Nanobody design against dihydroneopterin aldolase

The target is dihydroneopterin aldolase from Actinomycetes: MTDSISLRSLKVRGNHGWFDFERVEGQEFVIDAVLEMDLALAAATDDLADTFSYIDLGEKLQEIVAGEPVKLIETLAERLVAACLSDQRVSAATITVHKPQAQLPFQFEDVAVTIRREQQPQQSA

The starting binder is a nanobody: QVQLVESGGGLVQPGGSLRLSCAASGFTFDNTIVGWYRQAPGKQRELVARFLSEDIMLYADSVKGRFTISGDNAKNTVYLQMNSLKPEDTAVYYCNALLYKIGPGLRRPEYWGQGTQVTVSS

This is the structural model for those sequences.
Amino acid sequence: MTDSISLRSLKVRGNHGWFDFERVEGQEFVIDAVLEMDLALAAATDDLADTFSYIDLGEKLQEIVAGEPVKLIETLAERLVAACLSDQRVSAATITVHKPQAQLPFQFEDVAVTIRREQQPQQSA
Amino acid sequence: QVQLVESGGGLVQPGGSLRLSCAASGFTFDNTIVGWYRQAPGKQRELVARFLSEDIMLYADSVKGRFTISGDNAKNTVYLQMNSLKPEDTAVYYCNALLYKIGPGLRRPEYWGQGTQVTVSS
């Protein structure tokens, strides 16, 4: 039973893809992020200082998707999940990268990858 | 030897028709996306049409309704039927092939032909 914050259907244009035309033309990617974390303190105090900023997260994820291209959406998903886990309050994060505009030789509604990564303990000096 | 060879270009009057062909040797089109691009003098190369499968084709807005892309797997050839040609269609037309899988002897995901000139002029 783990509390979570979700940011769903974040739509961002990016230039990721295996083919050169994908990196030149770009397409709209759709991102789902689910962050597992304890929400009890923020709920108890009702204080903005105790909450997680999903606005800051959304801006960071947008920057990554609109930024440096990669060939595989698996690689993009790893970058996005790493950004989610940069806050130590996040115990695990799940990223789905959707590529609904992919040009494939068959009819489909969507193609996506989903990864989940758990927080790494912070190493002491 | 991997090769794409375009043919069928030429000089035609406005309103006329041409059919371009792109024939492959050294590989087969059955695991590829085939595209037609064009480049007019002083302009960037632009997508004209893309053949993903017999049921899935994409066209640039400027050619929709006038151009048709099709394939013939038995002849390992992709065609571009160009109707109602306009002076603005004057360009070198290039075929390219994009491979879903890089197999033995194929080191690149993308191959280009040398191009065929299309000139639409009275």

The site considered here comprises the target's loop residues Trp18, Phe19 and Ala102 to Pro105, and its helical residues Asp20, Phe21, Val24 and Glu25. Numbering is sequential along each chain and follows no antibody scheme. Every structure and binding effect below is computed, not measured. The starting nanobody, the initial working design, has no reliable pose on the target.

1. What does R50K+E110G do? Neither Arg50 in the binder's CDR2 nor Glu110 in its CDR3 has contacts that can be trusted. Computed binding goes down, and the mutant is dropped. It also lacks a reliable pose, so no contact explains the result.

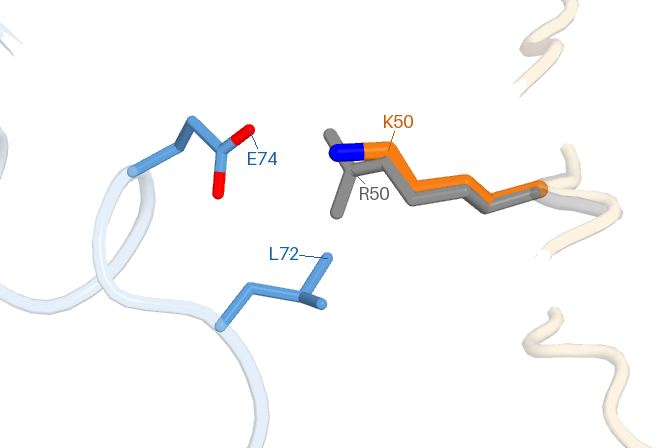
R50K near target Leu72 and Glu74, with the old side chain gray, the new one orange and target residues blue. Each close-up shows one of several predicted models, with close polar atoms joined by dashes; some don't hold up in repeat predictions, and the text doesn't count them.

2. How does R50W+S53A+I102L compare? Binder Arg50 and Ser53 lie in CDR2 and Ile102 in CDR3, all without established partners. The calculation disfavors this mutant. Trading a charge and a hydroxyl for hydrophobic groups leaves its placement uncertain.

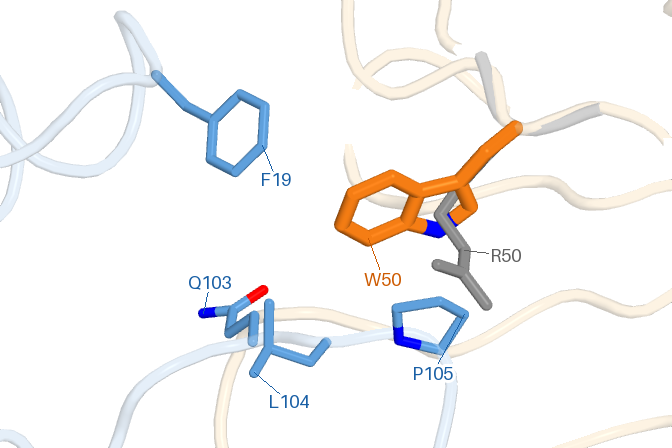
R50W with target Phe19, Gln103, Leu104 and Pro105.

3. What follows from I33L+D55L? The binder's Ile33 in CDR1 and Asp55 in CDR2 have no dependable contacts. The predicted effect is negative, and the leucines bring no settled pose from which to read a cause.

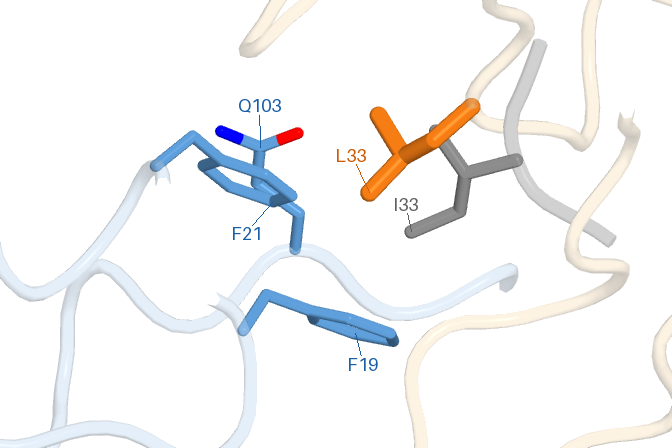
I33L with target Phe19, Phe21 and Gln103.

4. How does L52A+I56V+I102V fare? It shortens the binder's Leu52 and Ile56 in CDR2 and Ile102 in CDR3, none with a known partner. Computed binding falls, and the starting sequence stays. The pose is still unresolved, as is the reason.

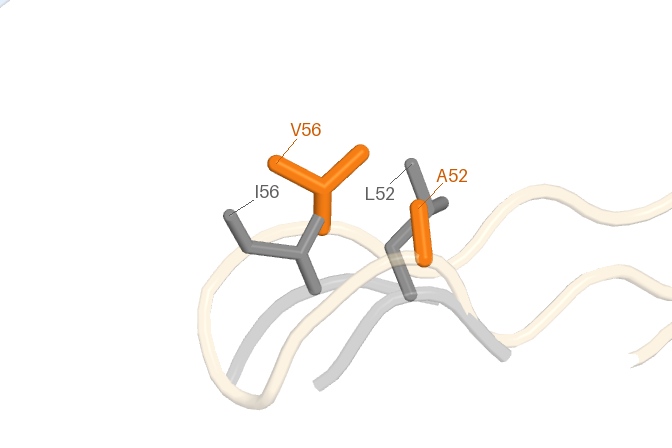
I56V and L52A, with no target residue near enough to be drawn.

5. What happens with Y100L+P109S? Binder Tyr100 and Pro109 are both in CDR3, again without reliable contacts. The mutant is favored by the calculation and becomes the working design. A pose emerges in which Leu100 rests against target Phe19 and Pro105, while Ser109 grazes target Trp18. Leucine may fit this hydrophobic patch better than tyrosine, or removing proline may free the loop.

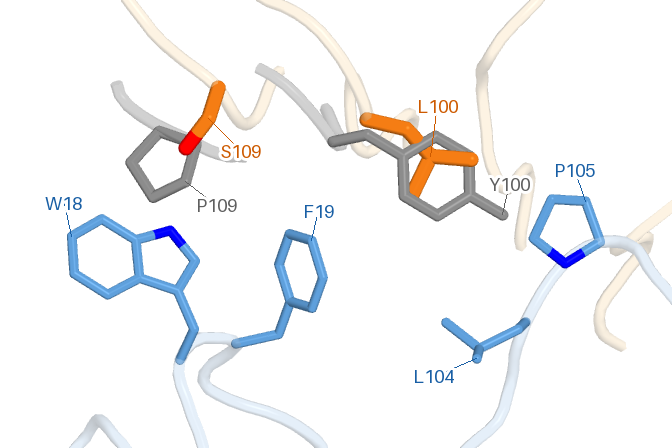
Y100L and P109S with target Trp18, Phe19, Leu104 and Pro105.

6. What comes of N31Y+L98A? Binder Asn31 in CDR1 has no steady partner, while Leu98 in CDR3 lies against target Phe19 and Phe21. Computed binding goes up, and both replacements are kept. Tyr31 finds no steady contact either, and Ala98 still meets both rings. Binder Ser109 now hydrogen-bonds to target Trp18, and binder Glu110 reaches target Phe19 and hydrogen-bonds to the Asp20 backbone. The smaller alanine may let CDR3 settle closer, though its effect is not isolated.

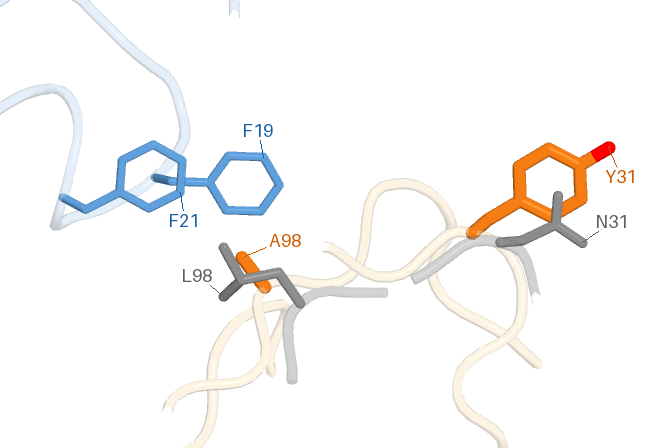
L98A and N31Y with target Phe19 and Phe21.

7. What is the effect of I56L+L100P+E110N? Binder Ile56 touches target Phe106 and Gln107, and Leu100 touches target Phe19 and Pro105. Binder Glu110 meets target Phe19 and bonds to the Asp20 backbone, despite that residue's like charge. The predicted effect is strongly negative, so the mutant is discarded. No dependable pose remains. Proline may distort CDR3, and asparagine may be too short to stand in for glutamate.

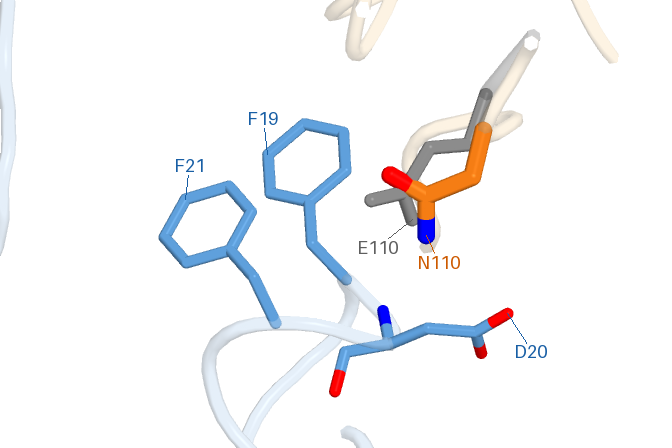
E110N with target Phe19, Asp20 and Phe21.

8. Where does R50G+I56G lead? Binder Arg50 lies against target Phe21, forms a salt bridge with Glu25 and hydrogen-bonds to Gln103. Binder Ile56 touches target Phe106 and Gln107. Computed binding drops sharply, and the working design stands. The mutant has no trustworthy pose, plausibly because glycine supplies none of arginine's interactions and two glycines loosen CDR2.

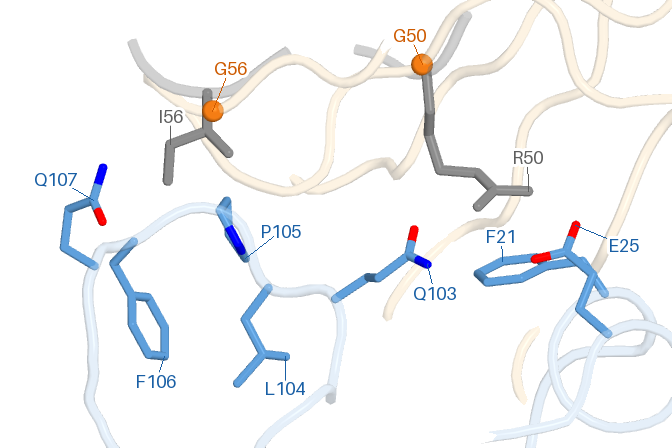
R50G and I56G with target Phe21, Glu25 and Gln103 to Gln107.

9. What about I56W+A98D? Binder Ile56 sits by target Phe106 and Gln107, and binder Ala98 against target Phe19 and Phe21. The calculation heavily disfavors the pair, which is set aside. The pose becomes uncertain. Burying aspartate's charge against aromatic rings is probably costly, and tryptophan's bulk may add to the cost.

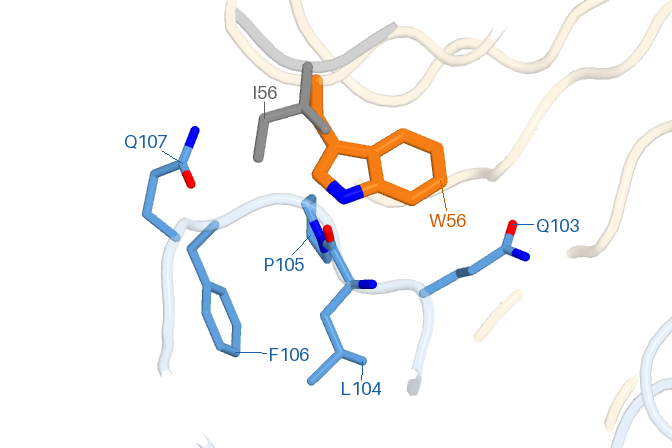
I56W with target Gln103 to Gln107.

10. What does I56T+L58K+R108M change? In CDR2, binder Ile56 touches target Phe106 and Gln107, and Leu58 touches target Gln103. Binder Arg108 in CDR3 has no steady partner. The predicted effect is positive, and this becomes the working design. Met108 lies against target Trp18 and Phe19, while Thr56 and Lys58 only brush target Gln103 and Glu25, respectively. Binder Tyr31 gains contact with target Pro105, and binder Ile33 and Tyr37 with target Phe21. The binder gives up Leu52's packing on Gln103, Ser53's on Pro105 and Ser109's bond to Trp18. Fuller coverage of the aromatic rings may outweigh these losses.

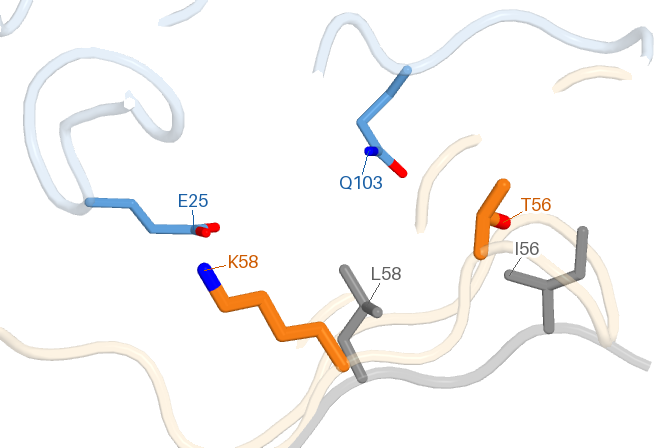
I56T and L58K with target Glu25 and Gln103.

11. How does L52A+E54D turn out? In CDR2, binder Leu52 rests on target Leu104, and Glu54 has no steady contact. Computed binding rises, and both replacements carry forward. Ala52 just reaches target Gln103, and Asp54 stays unengaged. Binder Ser53 now packs against target Gln103, hydrogen-bonds to it through its own backbone, and also bonds to the Leu104 backbone. Binder Arg50 loses its packing on Gln103, and Asp55 its bond to target Gln107. Alanine may make room for Ser53, but L52A also appears in the disfavored fourth mutant, so any benefit seems to depend on context.

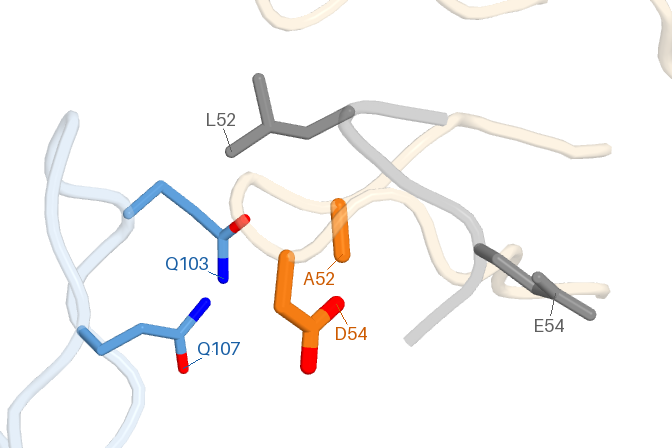
L52A and E54D with target Gln103 and Gln107.

12. What results from S53D+E110T? Binder Ser53 hydrogen-bonds to target Gln103 and Leu104. Binder Glu110 meets target Phe19 and bonds to the backbone of Asp20 and Phe21. The mutant is strongly disfavored by the calculation and is not kept. Its pose is unreliable. Aspartate cannot donate a hydrogen bond as serine's hydroxyl does, and threonine lacks glutamate's reach, so both anchors may fail.

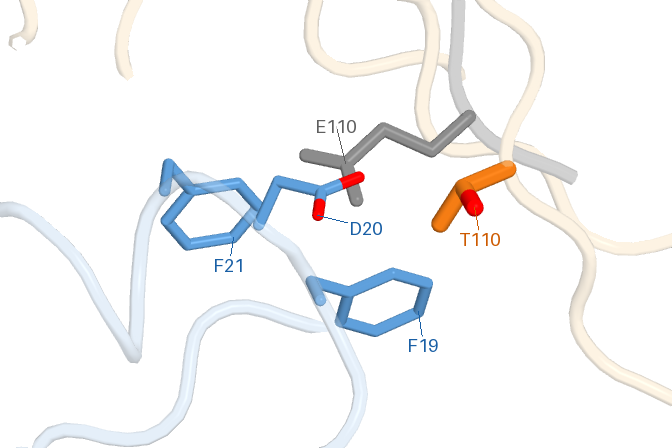
E110T with target Phe19, Asp20 and Phe21.

13. What does the calculation make of I33Y+A98M? Binder Ile33 touches target Phe21 and Gln103, and binder Ala98 touches target Phe19 and Phe21. Computed binding goes far down, leaving the working design in place. Met98 keeps both rings, but Tyr33 only skims target Leu104 and Pro105. Binder Arg50 and Met108 gain packing on target Gln103 and Pro105, respectively. However, binder Tyr31 leaves Pro105, Arg50 leaves Phe21, and Ser53 loses its bond to Leu104. The added bulk probably pushes the surfaces out of register.

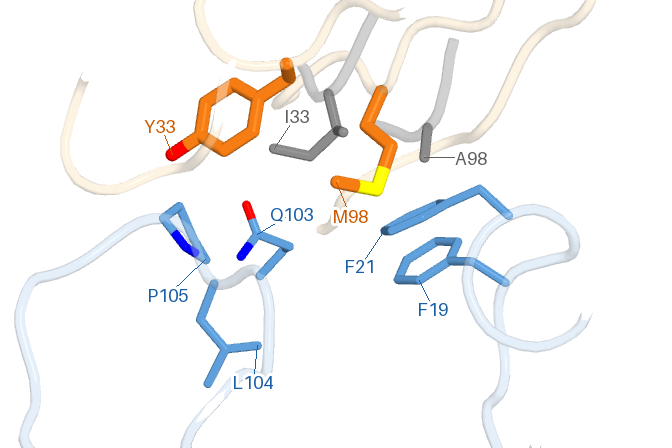
A98M and I33Y with target Phe19, Phe21, Gln103, Leu104 and Pro105.

14. What happens with A52S+A98I? Binder Ala52 grazes target Gln103, and Ala98 meets target Phe19 and Phe21. The predicted effect is negative, so both alanines stay. The new residues keep those contacts, but binder Arg50 parts from target Phe21, and binder Leu100 from target Phe19 and Leu104. Isoleucine may act as a wedge, holding its neighbors off the target.

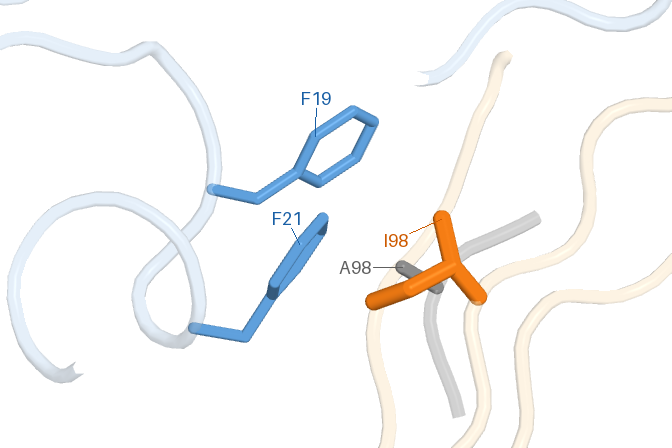
A98I with target Phe19 and Phe21.

15. How does K58R+S109R compare? Binder Lys58 by now forms a salt bridge with target Glu25, and Ser109 lightly touches target Trp18 and Phe19. Computed binding is essentially unchanged, and the working design is retained. Arg58 preserves the bridge but approaches the like charge of target Arg13. Arg109 only brushes Phe19, and binder Tyr31 loses contact with target Pro105. Either positive residue seems able to pair with Glu25.

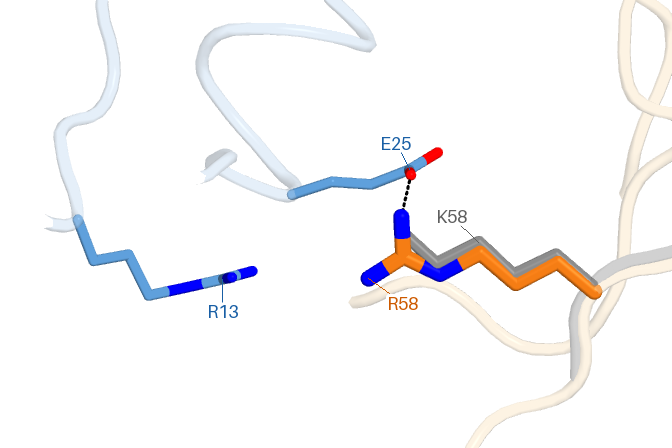
K58R with target Arg13 and Glu25.

The best design overall is the eleventh mutant, carrying N31Y+L52A+E54D+I56T+L58K+L98A+Y100L+R108M+P109S. It is predicted to bind far better than the start, with moderate confidence in the modelled interface.

Its sequence is: QVQLVESGGGLVQPGGSLRLSCAASGFTFDYTIVGWYRQAPGKQRELVARFASDDTMKYADSVKGRFTISGDNAKNTVYLQMNSLKPEDTAVYYCNAALLKIGPGLRMSEYWGQGTQVTVSS

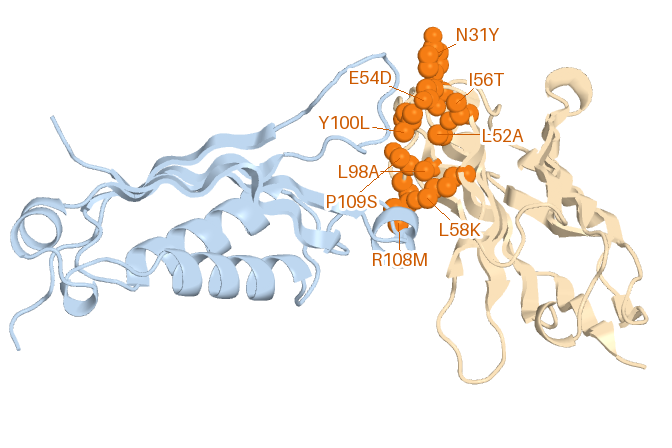
The final complex, with the target pale blue, the binder pale orange and side chains that differ from the start as orange spheres.

What does this target want from a binder? The predictions favor compact hydrophobic side chains over its Phe19, Phe21 and Pro105: alanine at binder position 98, leucine at 100 and isoleucine at 33, with Tyr31 and Lys101 also resting on Pro105. Around target Glu25 they favor positive charge from binder Arg50 and Lys58, supported by a hydrogen bond from framework Tyr37 and packing from Leu47. Binder Ser53, beside a small residue at 52, supplies hydrogen bonds to target Gln103 and Leu104. Binder Glu110 holds the backbone of target Asp20 and Phe21 despite the nearby like charge, and framework Trp112 also bonds to Asp20.

The calculations argue against bulk or charge at binder position 98, tyrosine at 33, proline at 100, aspartate at 53, and replacing Arg50 or Glu110. Every mutant combines replacements, so these preferences for single positions remain inferences.